# Reading a minibinder's interface with ribosomal protein eL20

Our target is the large ribosomal subunit protein eL20, with this sequence: MQAYRVLGSFPNGKNIQEFTMDVVASDEADARHRVESNFGSRHRVSRRFVNIASIEVIDPSDSKEPKVISAFRGDTSPSAAVATESSAASEEE

Our starting design is a minibinder of 88 residues: NHHHSSLSPREALGYLIEYLEELREMVEEVLEERRRGELRYSEKYIREVFRNYVRQIRRHMERHGFSEEVRRRVERLFRRYRYLLFGQ

Modelled complex:
Amino acid sequence: MQAYRVLGSFPNGKNIQEFTMDVVASDEADARHRVESNFGSRHRVSRRFVNIASIEVIDPSDSKEPKVISAFRGDTSPSAAVATESSAASEEE
Amino acid sequence: NHHHSSLSPREALGYLIEYLEELREMVEEVLEERRRGELRYSEKYIREVFRNYVRQIRRHMERHGFSEEVRRRVERLFRRYRYLLFGQ
């Protein structure tokens, strides 16, 4: 699982509205699906017309999305913590 | 070039097919809505959505090392869809 930042736009009435959405996903395709699903349930927009301009892997610490924050608390799990302890420490400044 | 650390060739192909299916459905939806006189989106927006589908599919094929034969087939499909949507 990685954190992805998705940039795009969607029609909101007569206007095109831009968005930034951070998601937790296993890969880029999964990230796209999660974003499209999210817009289908939140807006009257066919998922085919959610315009996705970019999908990039991000450092989870750069996200303020609660679901991203919550998902990456597990990066401090006992087994992962041993492997990534110095990385987590440097990110905490 | 045909090697990528995170996806197998079979998985990468599966996603390519899925992206192309999504694009086809978008094209069909636009054409149907135009035929009924009920197009919900501007021509400018449709062009932008199409362009971004094309860009992301190209990126996927490049990232996962798809053969030139597959890339040529996909590019012909893009040309066909662009003609259907925009008359070019």

Let's look at the site. On one side, a target helix presents Glu28, Arg32, His33 and Glu36. On the other, a target loop carrying Arg47, Arg48 and Phe49 leads into a strand running from Asn51 to Ile55, with Pro11 and Ile16 nearby. The binder covers this surface with two helices and the loop between them.

Each trial makes one mutation in the best design so far, which we call the incumbent. All the structures and effects here come from computation, with none measured by experiment.

## Trial 1: Tyr53Arg

We begin in the binder's second helix, where Tyr53Arg is predicted to improve binding. The tyrosine hydrogen bonds to the backbone of target Arg48. Arginine keeps that bond, packs against the same residue, and adds a bond to the target's Arg47 backbone and a salt bridge to its Glu36. These gains appear to outweigh having the positive charge of target Arg32 close by. We carry Arg53 forward.

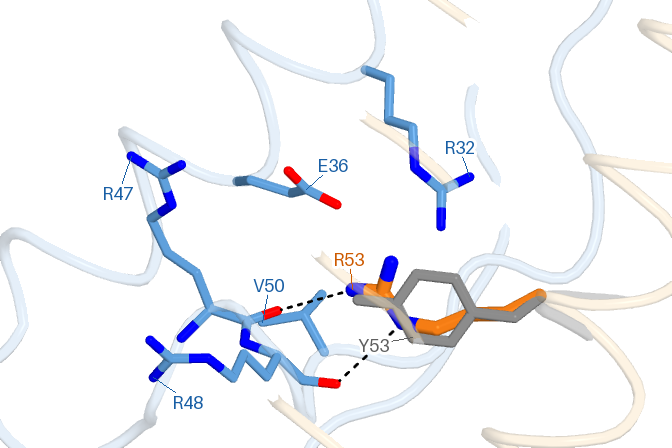
Tyr53Arg beside target Arg32, Glu36, Arg47 and Arg48, with the old side chain in gray, the new one in orange and target residues in blue. Each close-up shows one of several predicted models, with close polar atoms joined by dashes; the text goes by what most predictions agree on, which may be fewer bonds.

## Trial 2: Glu48Lys

Glu48Lys, a charge reversal in the same helix, is predicted to impair binding. The glutamate only grazes target Asn51, whereas lysine rests against it, and binder Glu22 gains a salt bridge to target Arg47. These contacts don't explain the setback. The binder keeps Glu48.

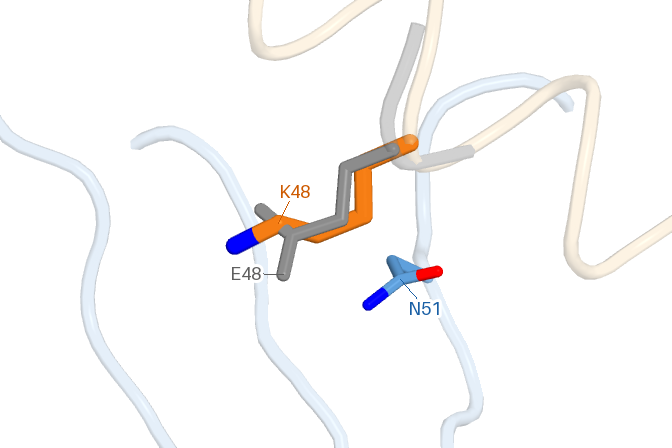
Glu48Lys next to target Asn51.

## Trial 3: Gln56Phe

Further along the second helix, Gln56Phe improves predicted binding. Glutamine lies against target Arg32 and hydrogen bonds to it. Phenylalanine gives up that bond but spreads its contact across target Glu28, Arg32 and Ile55. Even charged side chains have nonpolar stems, and covering them with a ring plausibly pays here. Although binder Arg53 loses its bond to the target's Arg47 backbone, Phe56 joins the incumbent.

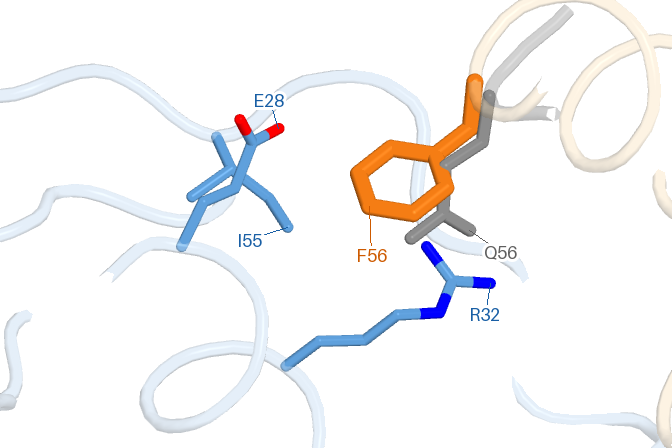
Gln56Phe among target Glu28, Arg32 and Ile55.

## Trial 4: Met26Trp

Now to the first helix, where Met26Trp is predicted to impair binding. Both side chains lie against target Arg48 and Phe49, and tryptophan adds a hydrogen bond to the Arg48 backbone. Meanwhile, binder Arg53 loses its salt bridge to target Glu36. The bulky ring may disturb its neighbours more than one bond can repay, so Met26 stays.

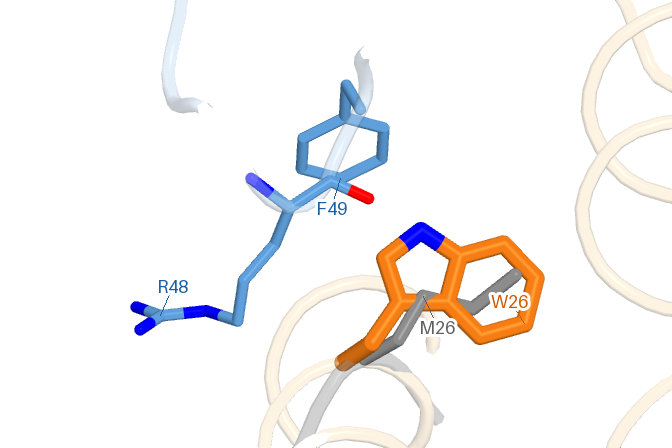
Met26Trp with target Arg48 and Phe49.

## Trial 5: Tyr41Glu

With Tyr41Glu, in the loop between the helices, predicted binding is impaired. Glutamate still touches target Pro11 and Phe49, as tyrosine does, and both it and binder Glu33 form new salt bridges to target Arg48. But binder Glu25 and Met26 lose their hold on that arginine. A likely reading is that a charge sits poorly against proline and phenylalanine, and the new bridges partly just replace older contacts. The incumbent stands.

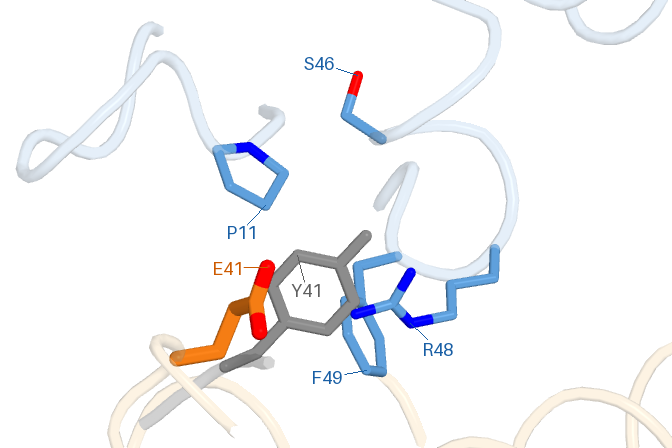
Tyr41Glu near target Pro11, Ser46, Arg48 and Phe49.

## Trial 6: Tyr45Glu

Tyr45Glu, early in the second helix, is predicted to impair binding severely. Consider what the tyrosine does: it nestles among target Pro11, Ile16, Phe49 and Asn51, and hydrogen bonds to the target backbone at Ser9, Phe49 and Asn51. The glutamate variant cannot be placed reliably on the target, so we have no new contacts to read. Presumably a shorter, charged side chain cannot stand in for both ring and hydroxyl. We keep Tyr45.

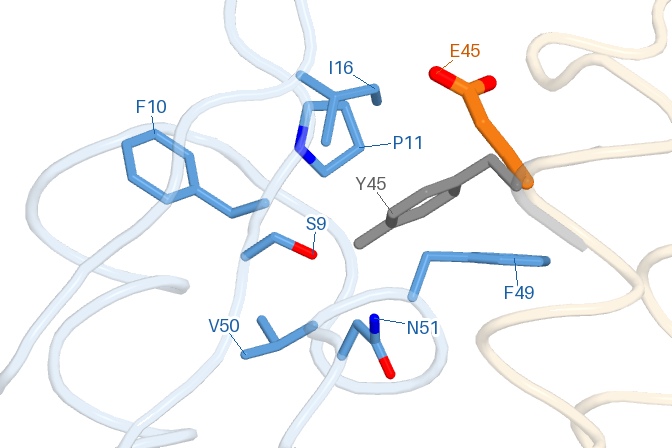
Tyr45Glu, with the variant superimposed on the earlier design's pose, amid target Ser9, Pro11, Ile16, Phe49 and Asn51.

## Trial 7: Tyr41Leu

Back in the connecting loop, Tyr41Leu is predicted to improve binding. Leucine meets the same target residues as tyrosine, Pro11 and Phe49. Elsewhere, binder Glu29 settles against target Arg48 as binder Glu25 lets go of it, and binder Tyr45 loses its packing with target Phe49. Since tyrosine, glutamate and leucine all reach the same nonpolar pair, the difference may be that a compact hydrophobic side chain fits it best. Leu41 is carried forward.

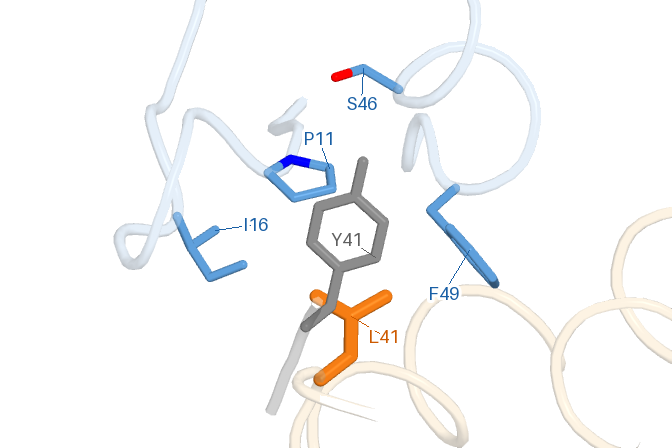
Tyr41Leu alongside target Pro11, Ile16, Ser46 and Phe49.

## Trial 8: Tyr19Asp

In the first helix, Tyr19Asp improves predicted binding. The tyrosine merely brushes target Ala29 and Arg32, while the smaller aspartate makes a salt bridge to Arg32 and a hydrogen bond to target His33. Binder Tyr15 also picks up a hydrogen bond to target Asp30, and binder Arg53 no longer sits close to the like charge of Arg32. This part of the target helix seems to reward a short polar partner. Asp19 enters the incumbent.

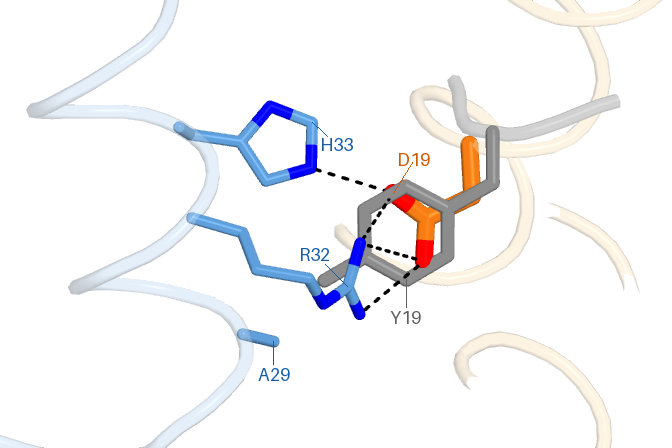
Tyr19Asp facing target Ala29, Arg32 and His33.

## Trial 9: Arg55Met

Arg55Met, in the second helix, leaves predicted binding about the same. Arginine hydrogen bonds to the backbone of target Ala53, which methionine hardly reaches. We can infer that this bond contributes little on balance, perhaps because water can satisfy the same groups. The incumbent retains Arg55.

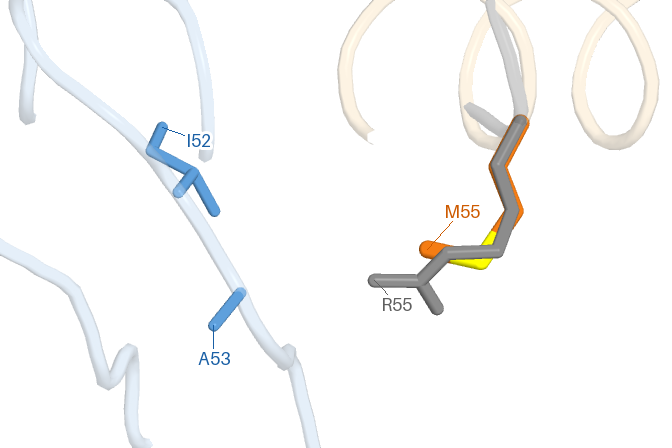
Arg55Met by target Ile52 and Ala53.

## Trial 10: Asp19Leu

The first-helix mutation Asp19Leu is predicted to impair binding. Leucine leans on target Arg32 but can make neither aspartate's salt bridge to it nor the hydrogen bond to target His33. Binder Tyr15 also parts from target Asp30, and binder Leu7 from target Asp27. Leucine and aspartate are broadly alike in shape, which points to polarity as the missing ingredient. Asp19 remains.

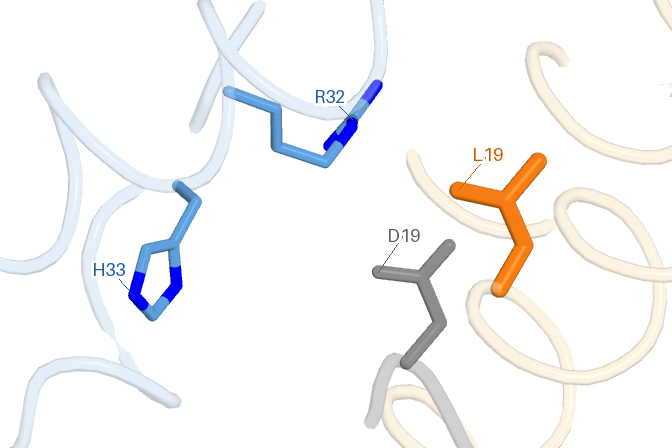
Asp19Leu with target Arg32 and His33.

## Trial 11: Asp19Asn

At the same position, Asp19Asn makes little difference to predicted binding. Asparagine trades the salt bridge to target Arg32 for a hydrogen bond and drops the bond to target His33. Among other shifts, binder Arg53 regains its salt bridge to target Glu36. So a full negative charge appears optional, provided a short polar group engages Arg32. We continue with Asp19.

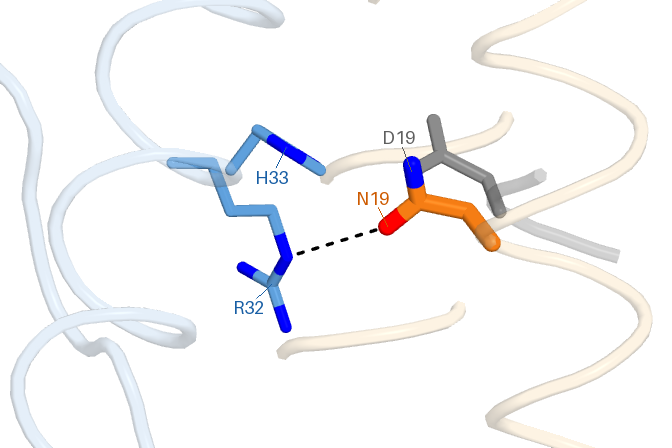
Asp19Asn opposite target Arg32 and His33.

## Trial 12: Ser6Lys

Predicted binding is essentially unchanged by Ser6Lys, in the binder's N-terminal loop. Serine makes only glancing contact with target Ser26, and lysine finds no lasting partner. There seems to be little here to lose or gain, and Ser6 is kept.

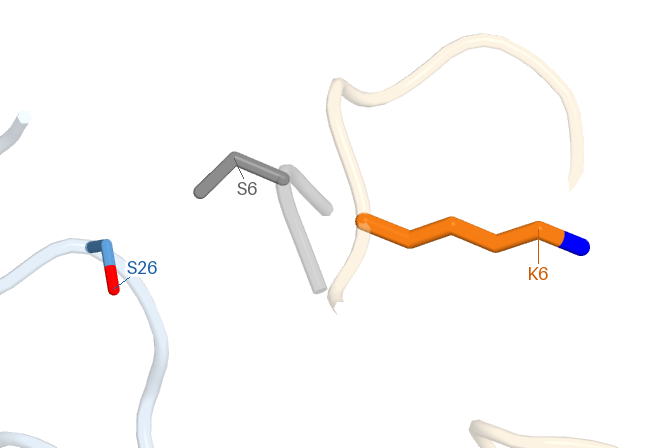
Ser6Lys and target Ser26.

## Trial 13: His3Asn

His3Asn, still closer to the binder's N terminus, has no appreciable effect on predicted binding. Neither histidine nor asparagine stays in contact with the target, which fits a position outside the working interface. The incumbent is unchanged.

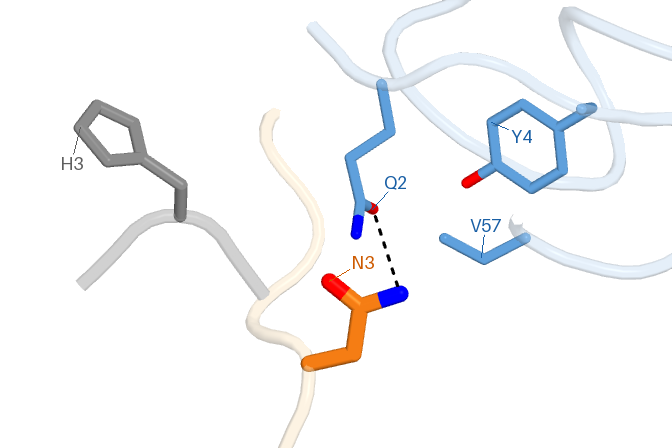
His3Asn, with the old binder superimposed on the new pose, shown with target Gln2, Tyr4 and Val57.

## Trial 14: Met26Trp

Made in a binder that now carries Leu41 and Asp19, Met26Trp is predicted to impair binding greatly. Tryptophan again bonds to the backbone of target Arg48 and touches target Phe49, but this time it loses methionine's packing against Arg48. Binder Glu25 also loses its packing and salbridge-forming grip on that arginine, and binder Arg53 its bond to the target's Arg47 backbone. Both tryptophan trials suggest that this spot suits a slim, flexible side chain. Met26 stays.

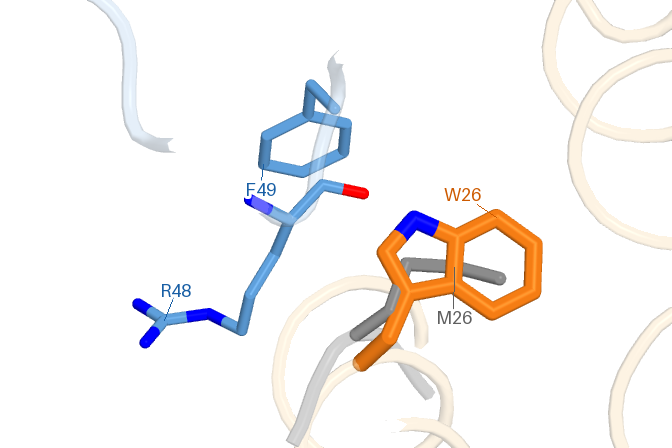
Met26Trp beside target Arg48 and Phe49.

## Trial 15: Phe56Tyr

In the second helix, Phe56Tyr leaves predicted binding roughly level. Both rings contact target Glu28, Arg32, Ile52 and Ile55. Where phenylalanine packs against target Ala53 and Ser54, tyrosine hydrogen bonds to their backbone, while binder Arg63 loses its salt bridge to Glu28. The shared ring probably does most of the work, with the polar changes roughly cancelling. We retain Phe56.

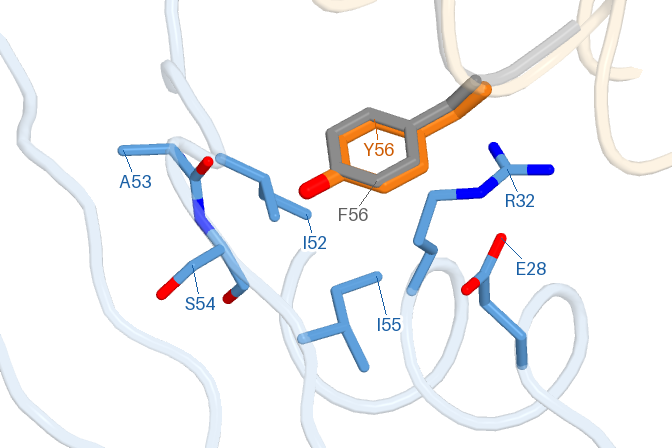
Phe56Tyr surrounded by target Glu28, Arg32, Ile52, Ala53, Ser54 and Ile55.

## Trial 16: Glu29Pro

Glu29Pro, in the first helix, is predicted to be about neutral for binding. Glutamate lies against target Arg48 and Phe49, and proline keeps only the Arg48 contact. Binder Glu25 loses its salt bridge to Arg48, while binder Arg53 gains one to target Glu36, so the changes may offset each other. Proline usually strains a helix, but no net cost shows up here. Glu29 stays in place.

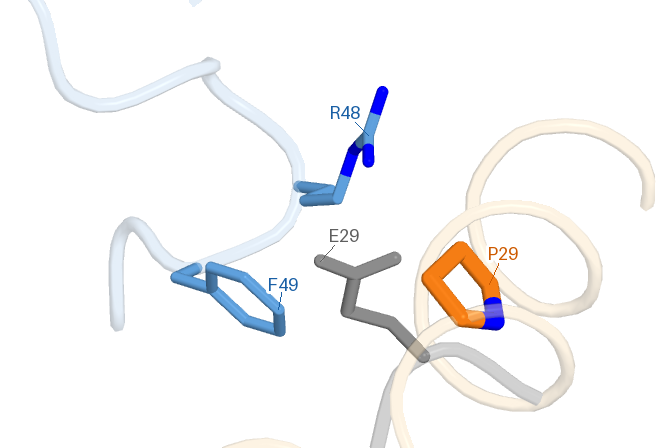
Glu29Pro next to target Arg48 and Phe49.

## The resulting design: Tyr19Asp, Tyr41Leu, Tyr53Arg and Gln56Phe

The best design overall is the incumbent from trial 8. Together, its four mutations are predicted to improve binding greatly over the start, and its interface is modelled with confidence.

Here is its sequence: NHHHSSLSPREALGYLIEDLEELREMVEEVLEERRRGELRLSEKYIREVFRNRVRFIRRHMERHGFSEEVRRRVERLFRRYRYLLFGQ

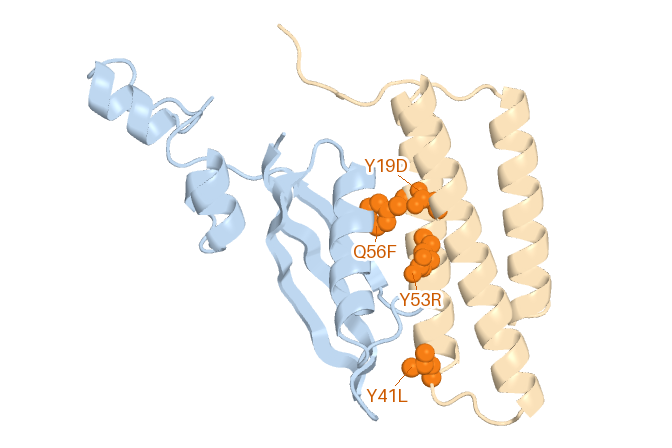
The whole final complex, with the target in pale blue, the binder in pale orange and the side chains that differ from the start as orange spheres.

## What this target wants from a binder

So what do we take away? Along the binder's second helix, the predictions favor tyrosine at position 45, combining backbone hydrogen bonds with packing around target Pro11 and Phe49. They favor arginine at 53, reaching the backbone of the target loop around Arg48. At 56 they favor an aromatic ring, either phenylalanine or tyrosine, between the target's helix and strand.

Elsewhere in the binder, the predictions prefer a short polar residue at 19, aspartate or asparagine, facing target Arg32. They prefer flexible methionine at 26, against target Arg48 and Phe49, and compact, nonpolar leucine at 41, against target Pro11 and Phe49. They are largely indifferent to the mutations tried at binder positions 3, 6, 29 and 55.

In the binder, they argue against glutamate at 45 and tryptophan at 26 above all, and also against glutamate at 41, lysine at 48, and leucine or tyrosine at 19. Several of those variants add a hydrogen bond or a salt bridge and still fare worse. What the predictions favor is a side chain that suits its patch of the target in both size and polarity.